Design review of an antibody Fv against a bacterial tetratricopeptide repeat protein

The target, a bacterial tetratricopeptide repeat protein or one domain of it: MVSKEDKLKLLVFYKKGLEFYMKREFDKASDYFSKCLEIDPDDGPSKVYLDRCKEYIVTPPPQDWDGVFEMKSK

The starting Fv: VH: EVQLLESGGGLVQPGGSLRLTCATSGFTFSDYSMSWVRQAPGKGLEWVSSYIVSSDFTYYADSVKGRFTISRDNSKSTLSLHMNSLRAEDSALYFCAKALGPFQSPGPFDSWGQGTLVTVSS VL: DIQMTQSPSTLSASVGDRVTITCRASQSISKYLAWYQQKPGKAPKLLIYTASNLQSGVPSRFSGSGSGTEFTLTISSLQPDDFATYYCQHYYIKRYTFGQGTKVEIK

The predicted pose of the binder on its target:
Amino acid sequence: MVSKEDKLKLLVFYKKGLEFYMKREFDKASDYFSKCLEIDPDDGPSKVYLDRCKEYIVTPPPQDWDGVFEMKSK
Amino acid sequence: EVQLLESGGGLVQPGGSLRLTCATSGFTFSDYSMSWVRQAPGKGLEWVSSYIVSSDFTYYADSVKGRFTISRDNSKSTLSLHMNSLRAEDSALYFCAKALGPFQSPGPFDSWGQGTLVTVSS
Amino acid sequence: DIQMTQSPSTLSASVGDRVTITCRASQSISKYLAWYQQKPGKAPKLLIYTASNLQSGVPSRFSGSGSGTEFTLTISSLQPDDFATYYCQHYYIKRYTFGQGTKVEIK
């Protein structure tokens, strides 16, 4: 159970994670999404972005990327 | 050539305090996340705390949160663990460990010190 | 926290045996798992990182596999130097945790 206060903290970290994510600073973004998962281990959006960050650290998106994650499975 | 040397362990009474220090050389200290891992006599490895260089975030195991503080001094290439309100269950050999990759490629711990022994007894 | 559970806790084997140690994560850690070897009185030594990558200087008889929640460490032909305790560790999130260890003993 995540308290209302903890949900507010999570949203602050989540917003910062998205800011760094959009700046292509994926190592910093992953740190913020990890903080979100410390507060709520079951937060779906934070898991999704953490996984994307880990992928983009290894294989950065194209420079003209607009922030939309492209699924690579076929 | 990576070297990690822990110090500051000793015998302390319950409720006491200690400061552990890890002196490092052979790598660019400010580029790597650092961790403390402990091992009670005859027991397994327990992660204690990490300092994450990309964000300067610190993380703590629940068993030590609020009592221990990890910090670093880049000018001296040292990592510290300030331990307050020590308990018998904190008795262990404390290792300093370096993350495998810098910044964007952190990993597990590829270099470890020899450890410094902390004994908490009355 | 993500809990890491190793099996078996103790394993008796002879030189030349094929040894397999299993590590289970309480939730997916993708492939972000490491294996360590520790001998008495010594610091742990990194063997395998990212589930299957062999650390420099580690003999090729060590291998790792797995992803998600199930991982294995395999020693293809056990040598006298391999009698030790083995630990898995995840690094998927920054709250790193270890398995409880697997002691490999001479039979």

The site is mostly helical and rich in charged residues. One stretch includes D27, K28, D31, Y32, S34, K35, L37 and E38, and another includes K47, L50, D51, K54 and I57. Binder residues are marked HC for the heavy chain or LC for the light chain, and unmarked residues belong to the target. Numbering runs sequentially along each chain and follows no antibody scheme. Every structure and binding outcome here comes from computation, and none has been measured.

In the starting model, HC S54, HC S55 and HC Y59 of CDR-H2 hydrogen-bond to D31, while HC F57 lies against D31, Y32 and K35. LC Y92 of CDR-L3 spans L50, D51 and K54, and LC Y32 of CDR-L1 also meets K54. HC K65 and LC R95 form salt bridges with E38. Each variant is compared with the parent sequence, meaning the best design up to that point.

The predicted binding change for HC I52P/Y59R is essentially none. In CDR-H2, the proline gives up a marginal contact with D31. The arginine trades the tyrosine's hydrogen bond to the D31 backbone and its packing on K35 for a salt bridge with E38, while bringing a positive charge close to K35. HC S54 and HC S55 each lose a hydrogen bond to D31, and CDR-L3 gains contact with S34 and E38. These gains and losses may cancel. The parent sequence stays.

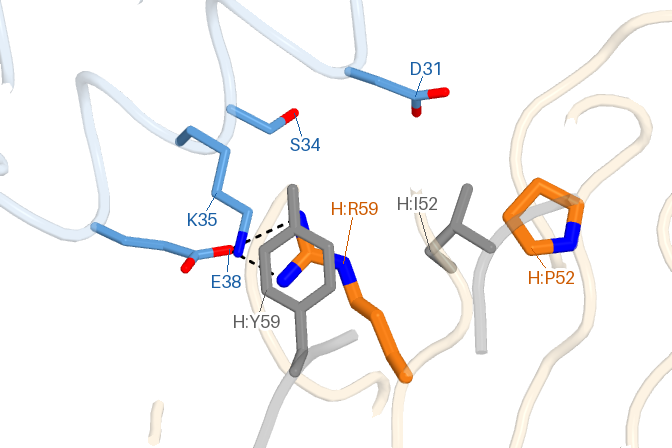
HC I52P/Y59R near D31, S34, K35 and E38, with old side chains in gray, new ones in orange and target residues in blue. The close-ups each come from a single predicted structure, whose polar contacts are dashed; a bond that most other predictions lack is treated as absent in the text.

Next is LC Y91R/Y92P. The predicted call is that it greatly reduces binding. In the parent sequence, LC Y91 only grazes K54, but LC Y92 rests on L50, D51 and K54, hydrogen-bonds to D51 and reaches K54 through its backbone. The variant has no reliable placement on the target. Proline removes the aromatic ring and constrains the backbone, a plausible cause, although the arginine may contribute. Neither change is kept.

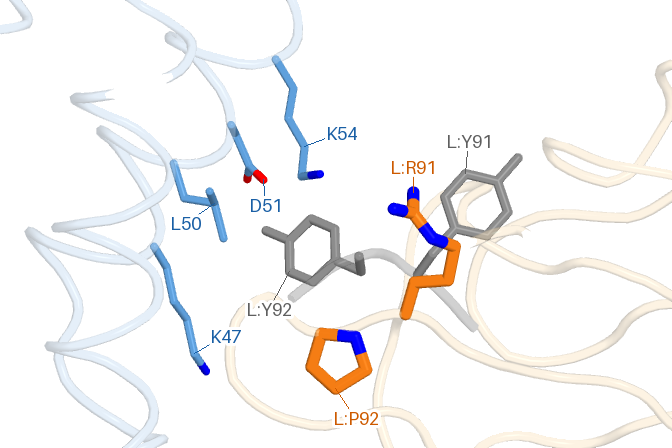
LC Y91R/Y92P laid onto the parent pose, with K47, L50, D51 and K54.

The short version for HC S105G with LC K94N: better binding is expected. LC K94 in CDR-L3 holds a positive charge near K54. Asparagine removes that charge, hydrogen-bonds to D31, and meets S34 through packing and a backbone hydrogen bond. In CDR-H3, the glycine loses a faint contact with I57, and elsewhere HC Y59 loses its bond to the D31 backbone. Less repulsion and new polar contacts are the likely explanation, though the two changes are not tested separately. Both enter the parent sequence.

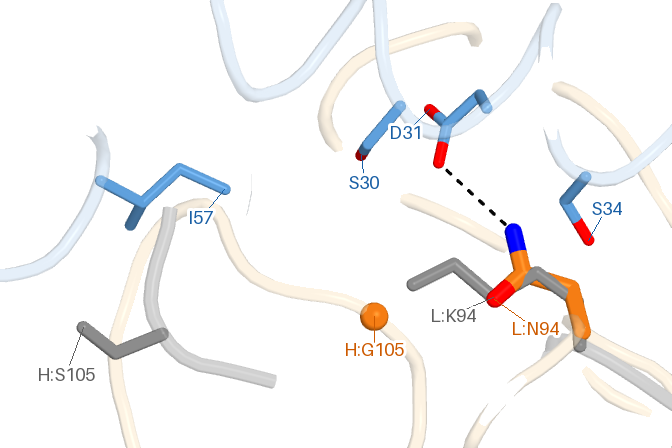
LC K94N and HC S105G with S30, D31, S34 and I57.

For LC Y92M/I93N, the computed change in binding is a large decrease. Methionine is hydrophobic but has neither the flat ring nor the hydroxyl that LC Y92 presents to L50, D51 and K54. Asparagine puts a polar group where LC I93 touches the nonpolar L37. Either loss could matter, and the model gives no dependable pose in which to inspect new contacts. The parent sequence is unchanged.

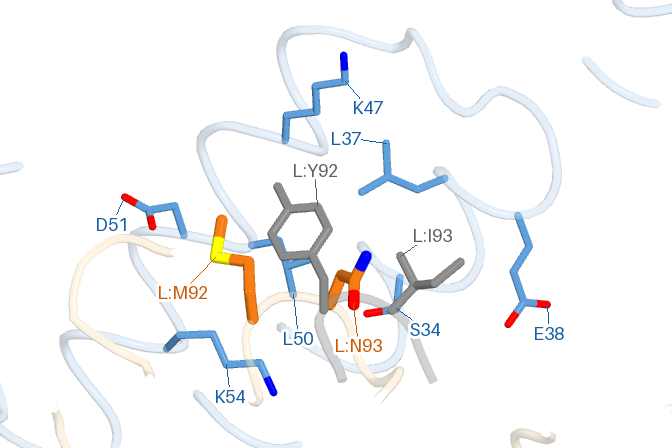
LC Y92M/I93N with S34, L37, L50, D51 and K54 among the surrounding residues.

With HC I52Y/S55K, the prediction is reduced binding. The new tyrosine reaches D27 and hydrogen-bonds to S30, where isoleucine only brushes D31. The lysine, however, finds no lasting contact, whereas HC S55 bonds to D31 through both side chain and backbone. HC S54 also loses its bond to D31, and HC F57 leaves Y32 and K35 for K28. HC Y59 picks up D31, but the new contacts apparently do not make up for the disturbed CDR-H2 arrangement. Both changes are dropped.

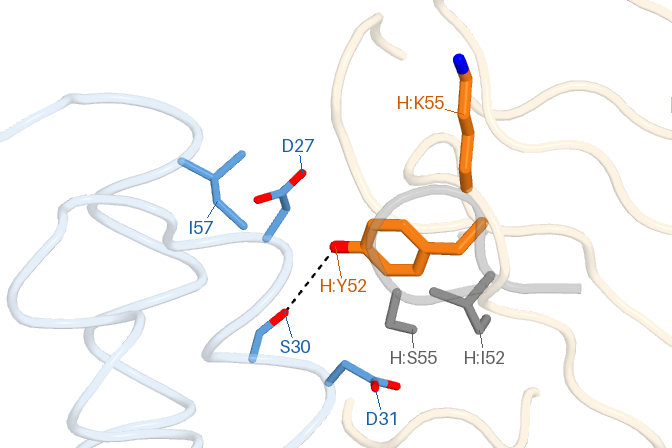
HC I52Y/S55K with D27, S30, D31 and I57.

In brief, HC S55D/Y59F/F103S is predicted to bind worse. The aspartate contacts Y32 in place of D31, possibly because the two carboxylates repel. The phenylalanine adds S34 to the tyrosine's contacts with K35 and E38, and HC position 103 remains at the fringe of D27. The whole pose shifts: CDR-H2 gains contacts, including one with F13, while HC S54 leaves D27, LC Y92 leaves L50 and LC Y91 loses a backbone bond to K54. No single change can be blamed, and none is kept.

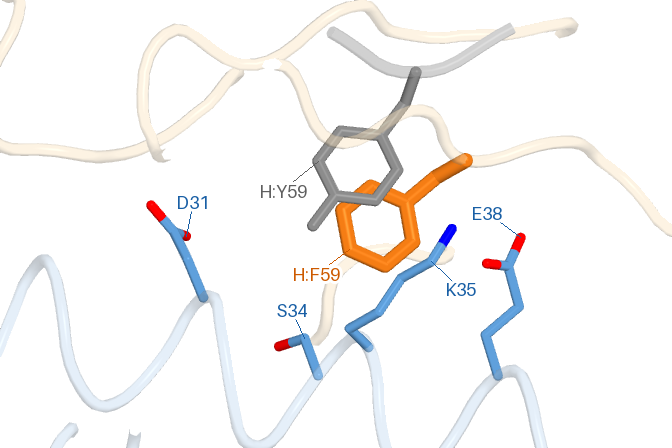
HC Y59F with D31, S34, K35 and E38.

The modelled binding change for HC F103V/Q104K with LC Y32D is an increase. The two CDR-H3 positions exchange roles, with valine taking over the contact with I57 and lysine sitting at the edge of D27. A small hydrophobic side chain is a reasonable partner for isoleucine. In CDR-L1, aspartate keeps the packing against K54 and adds a salt bridge, although LC Y91 loses its backbone bond to that lysine. Either region could supply the gain, and all three changes carry forward.

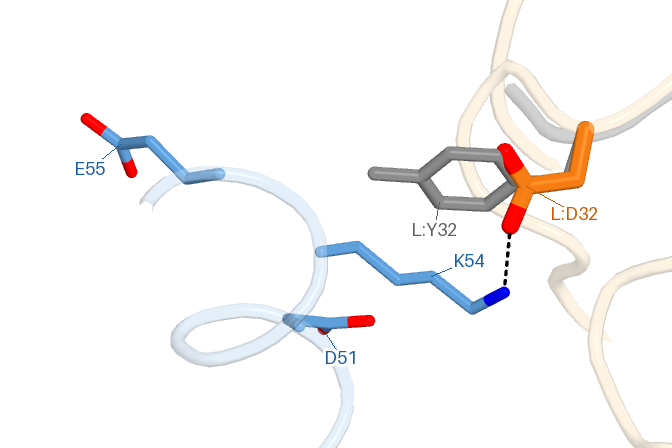
LC Y32D with D51, K54 and E55.

Next comes HC Y59K with LC Y92N, and the predicted call is much weaker binding. HC Y59 rests against K35, so a lysine there could bring like charges together. Asparagine can form hydrogen bonds, but it is probably too short to cover L50, D51 and K54 as LC Y92 does. These are inferences from the parent model, since the variant's position is uncertain. It is set aside.

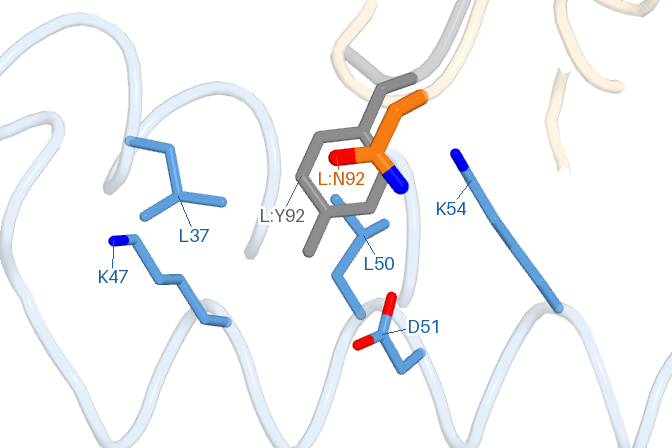
LC Y92N with L37, K47, L50, D51 and K54.

The short version for LC D32Y/I93L: binding is predicted to improve. Restoring tyrosine gives up the salt bridge with K54 while retaining the packing. Leucine keeps the isoleucine's contact with L37 and loses the one with S34. The contacts do not explain the gain, though they suggest that the salt bridge is dispensable. Both changes join the parent sequence.

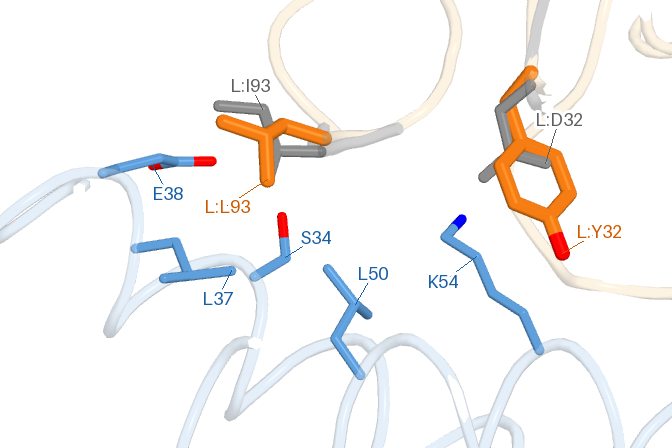
LC D32Y/I93L with S34, L37, E38, L50 and K54.

For HC S55Y with LC L93Y, the expected change in binding is a steep decrease. One large ring replaces the small serine that bonds to D31, and another replaces the leucine against L37. Crowding at either position is plausible, but there is no trustworthy pose to confirm it. The parent sequence stands.

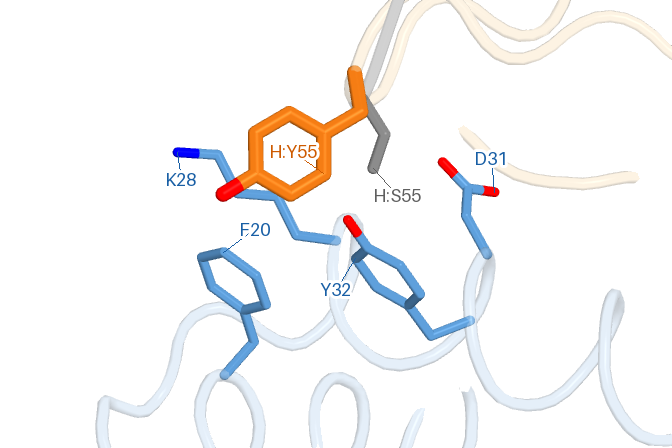
HC S55Y with F20, K28, D31 and Y32.

Turning to HC S55I with LC L93I/N94P, the prediction is sharply reduced binding. HC I55 lies against K28, D31 and Y32 but makes neither of the serine's hydrogen bonds. LC P94 still touches S34, without the asparagine's bonds to D31 and S34. LC I93 contacts S34 in place of L37, and HC F57 loses D31. Packing alone seems a poor substitute for the polar network around D31, and the changes are discarded.

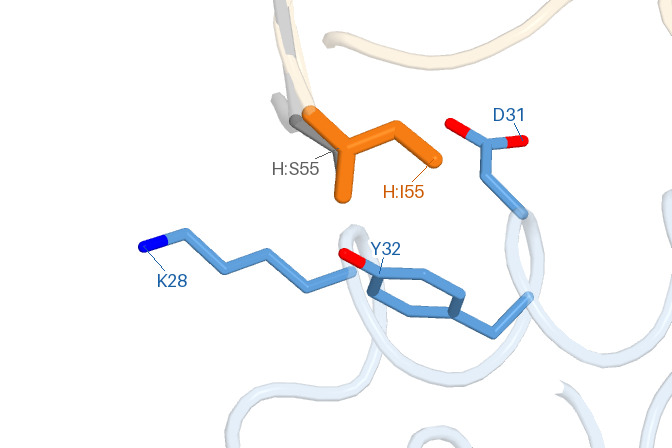
HC S55I with K28, D31 and Y32.

In short, HC Y59M/A99T is expected to bind better. HC Y59 leans on E38 in the parent model, whereas methionine only skims K35 and E38. HC position 99, in CDR-H3, has no consistent target contact as either alanine or threonine. The visible gain is indirect, with LC L93 now touching S34. A subtle adjustment of the loops is possible, but the contacts leave the cause open. Both changes carry forward.

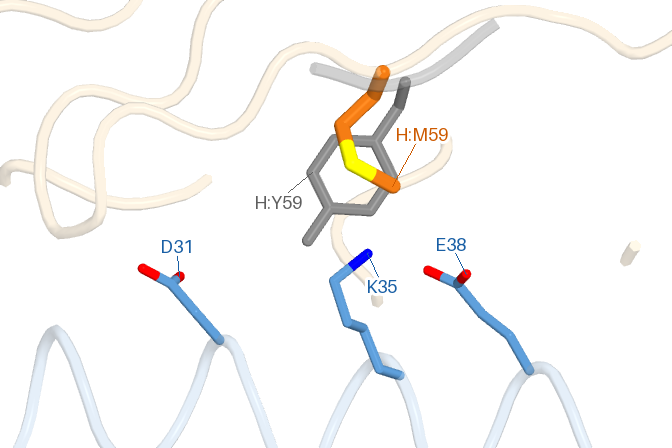
HC Y59M with D31, K35 and E38.

The computed binding change for HC S55T with LC Y32L is a large decrease. Threonine preserves the serine's hydrogen bonds to D31 and adds contact with K28, and leucine still meets K54 as the tyrosine does. The apparent loss is the packing of LC Y92 against K54. The ring of LC Y32 may help support that arrangement, or the extra methyl group may sit poorly in CDR-H2, but the contacts hardly account for so large a drop. Neither change is retained.

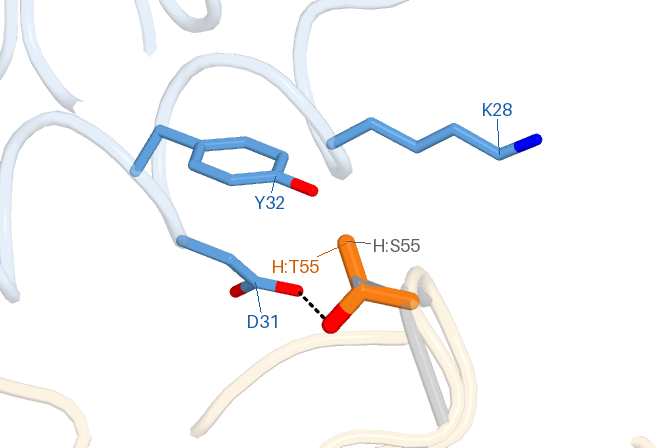
HC S55T with K28, D31 and Y32.

For LC L93D/N94G, the predicted call is that binding falls greatly. Aspartate places a charge where leucine lies against S34 and the hydrophobic L37. Glycine removes the amide that bonds to D31 and may loosen CDR-L3. Both are plausible penalties, although the model cannot place this variant with confidence. The parent sequence stays.

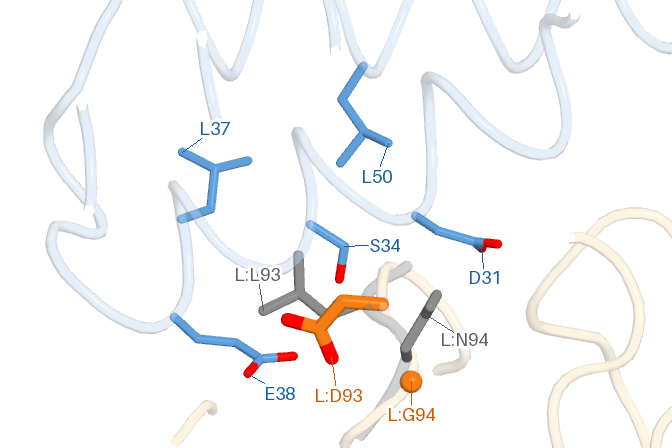
LC L93D/N94G laid onto the parent pose, with D31, S34, L37, E38 and L50.

The short version for HC S55G with LC Y92A: far worse binding is predicted. Glycine removes the hydroxyl directed at D31. Alanine removes the ring that covers L50, D51 and K54, along with the hydroxyl that in this parent model bonds to both K47 and D51. No convincing pose emerges, consistent with weakening both stretches of the site at once. The changes are not kept.

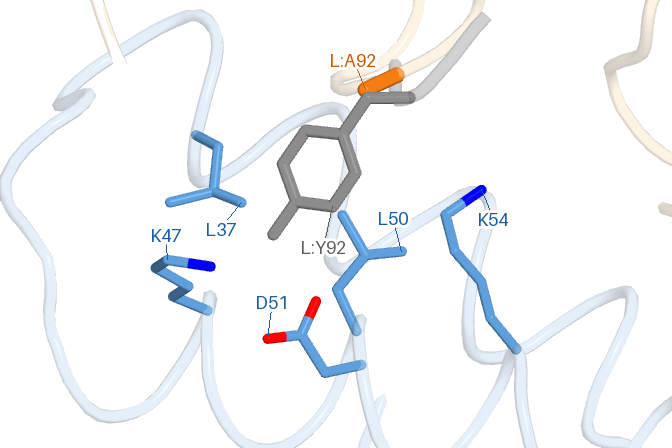
LC Y92A laid onto the parent pose, with L37, K47, L50, D51 and K54.

For HC F57Y/K104L, the predicted change in binding is a large decrease. HC F57 fits against D31, Y32 and K35, where an added hydroxyl might lack room or a partner. HC K104 only grazes D27, but its charge could still be useful near that acid. Without a reliable pose, and with both changed together, the cause remains unresolved. The parent sequence is retained.

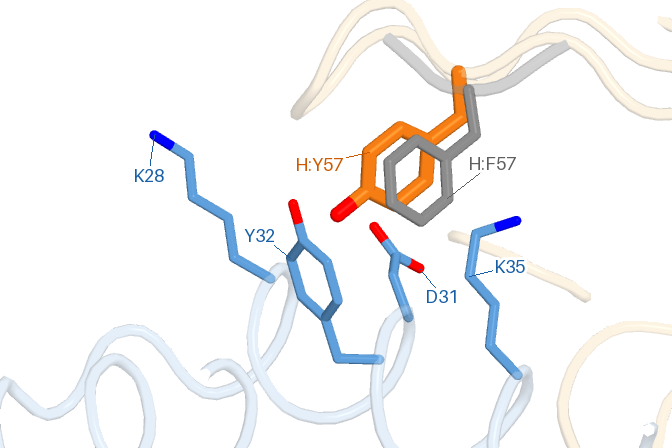
HC F57Y laid onto the parent pose, with K28, D31, Y32 and K35.

The best design overall carries HC Y59M/A99T/F103V/Q104K/S105G and LC I93L/K94N. It is predicted to bind far better than the start, and its interface is modelled with confidence.

Its sequence: VH: EVQLLESGGGLVQPGGSLRLTCATSGFTFSDYSMSWVRQAPGKGLEWVSSYIVSSDFTMYADSVKGRFTISRDNSKSTLSLHMNSLRAEDSALYFCAKTLGPVKGPGPFDSWGQGTLVTVSS VL: DIQMTQSPSTLSASVGDRVTITCRASQSISKYLAWYQQKPGKAPKLLIYTASNLQSGVPSRFSGSGSGTEFTLTISSLQPDDFATYYCQHYYLNRYTFGQGTKVEIK

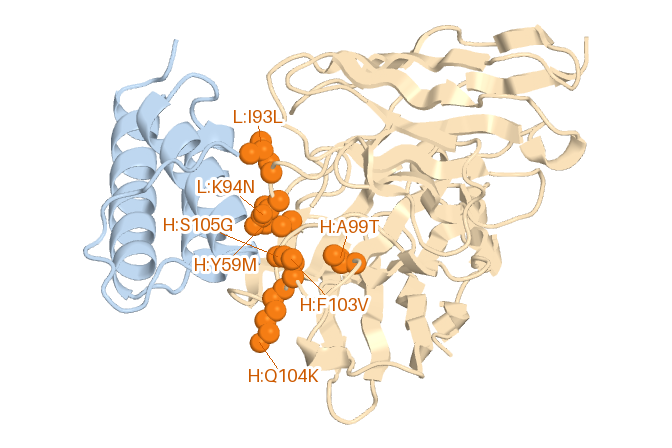
The whole final complex, with the target in pale blue, the binder in pale orange and side chains that differ from the start as orange spheres.

The predictions favor a binder that surrounds D31 with small, neutral hydrogen-bonding residues and covers L50, D51 and K54 with a tyrosine. HC S54, HC S55 and LC N94 fill the first role, with HC F57 packed alongside, and LC Y92 fills the second. Every variant that replaces HC S55 or LC Y92 has weaker predicted binding, although each also carries another change.

Around these positions, the models favor an aliphatic residue such as leucine at LC position 93 against L37, with LC Y32 beside K54, HC V103 against I57 and LC R95 against E38. HC position 59 appears more tolerant: methionine is favored there when paired with HC T99, and a variant with arginine comes out about even. Added salt bridges are not a dependable route to better predicted binding, despite the charged surface.

With the caution that the changes are tested in groups, the predictions argue against bulk, branching, charge or glycine at HC position 55, against losing the ring at LC position 92, and against polar or aromatic residues at LC position 93. They also disfavor lysine, proline or glycine in place of LC N94. Even conservative changes such as HC S55T and HC F57Y occur in variants with much weaker predicted binding, so they cannot be assumed harmless.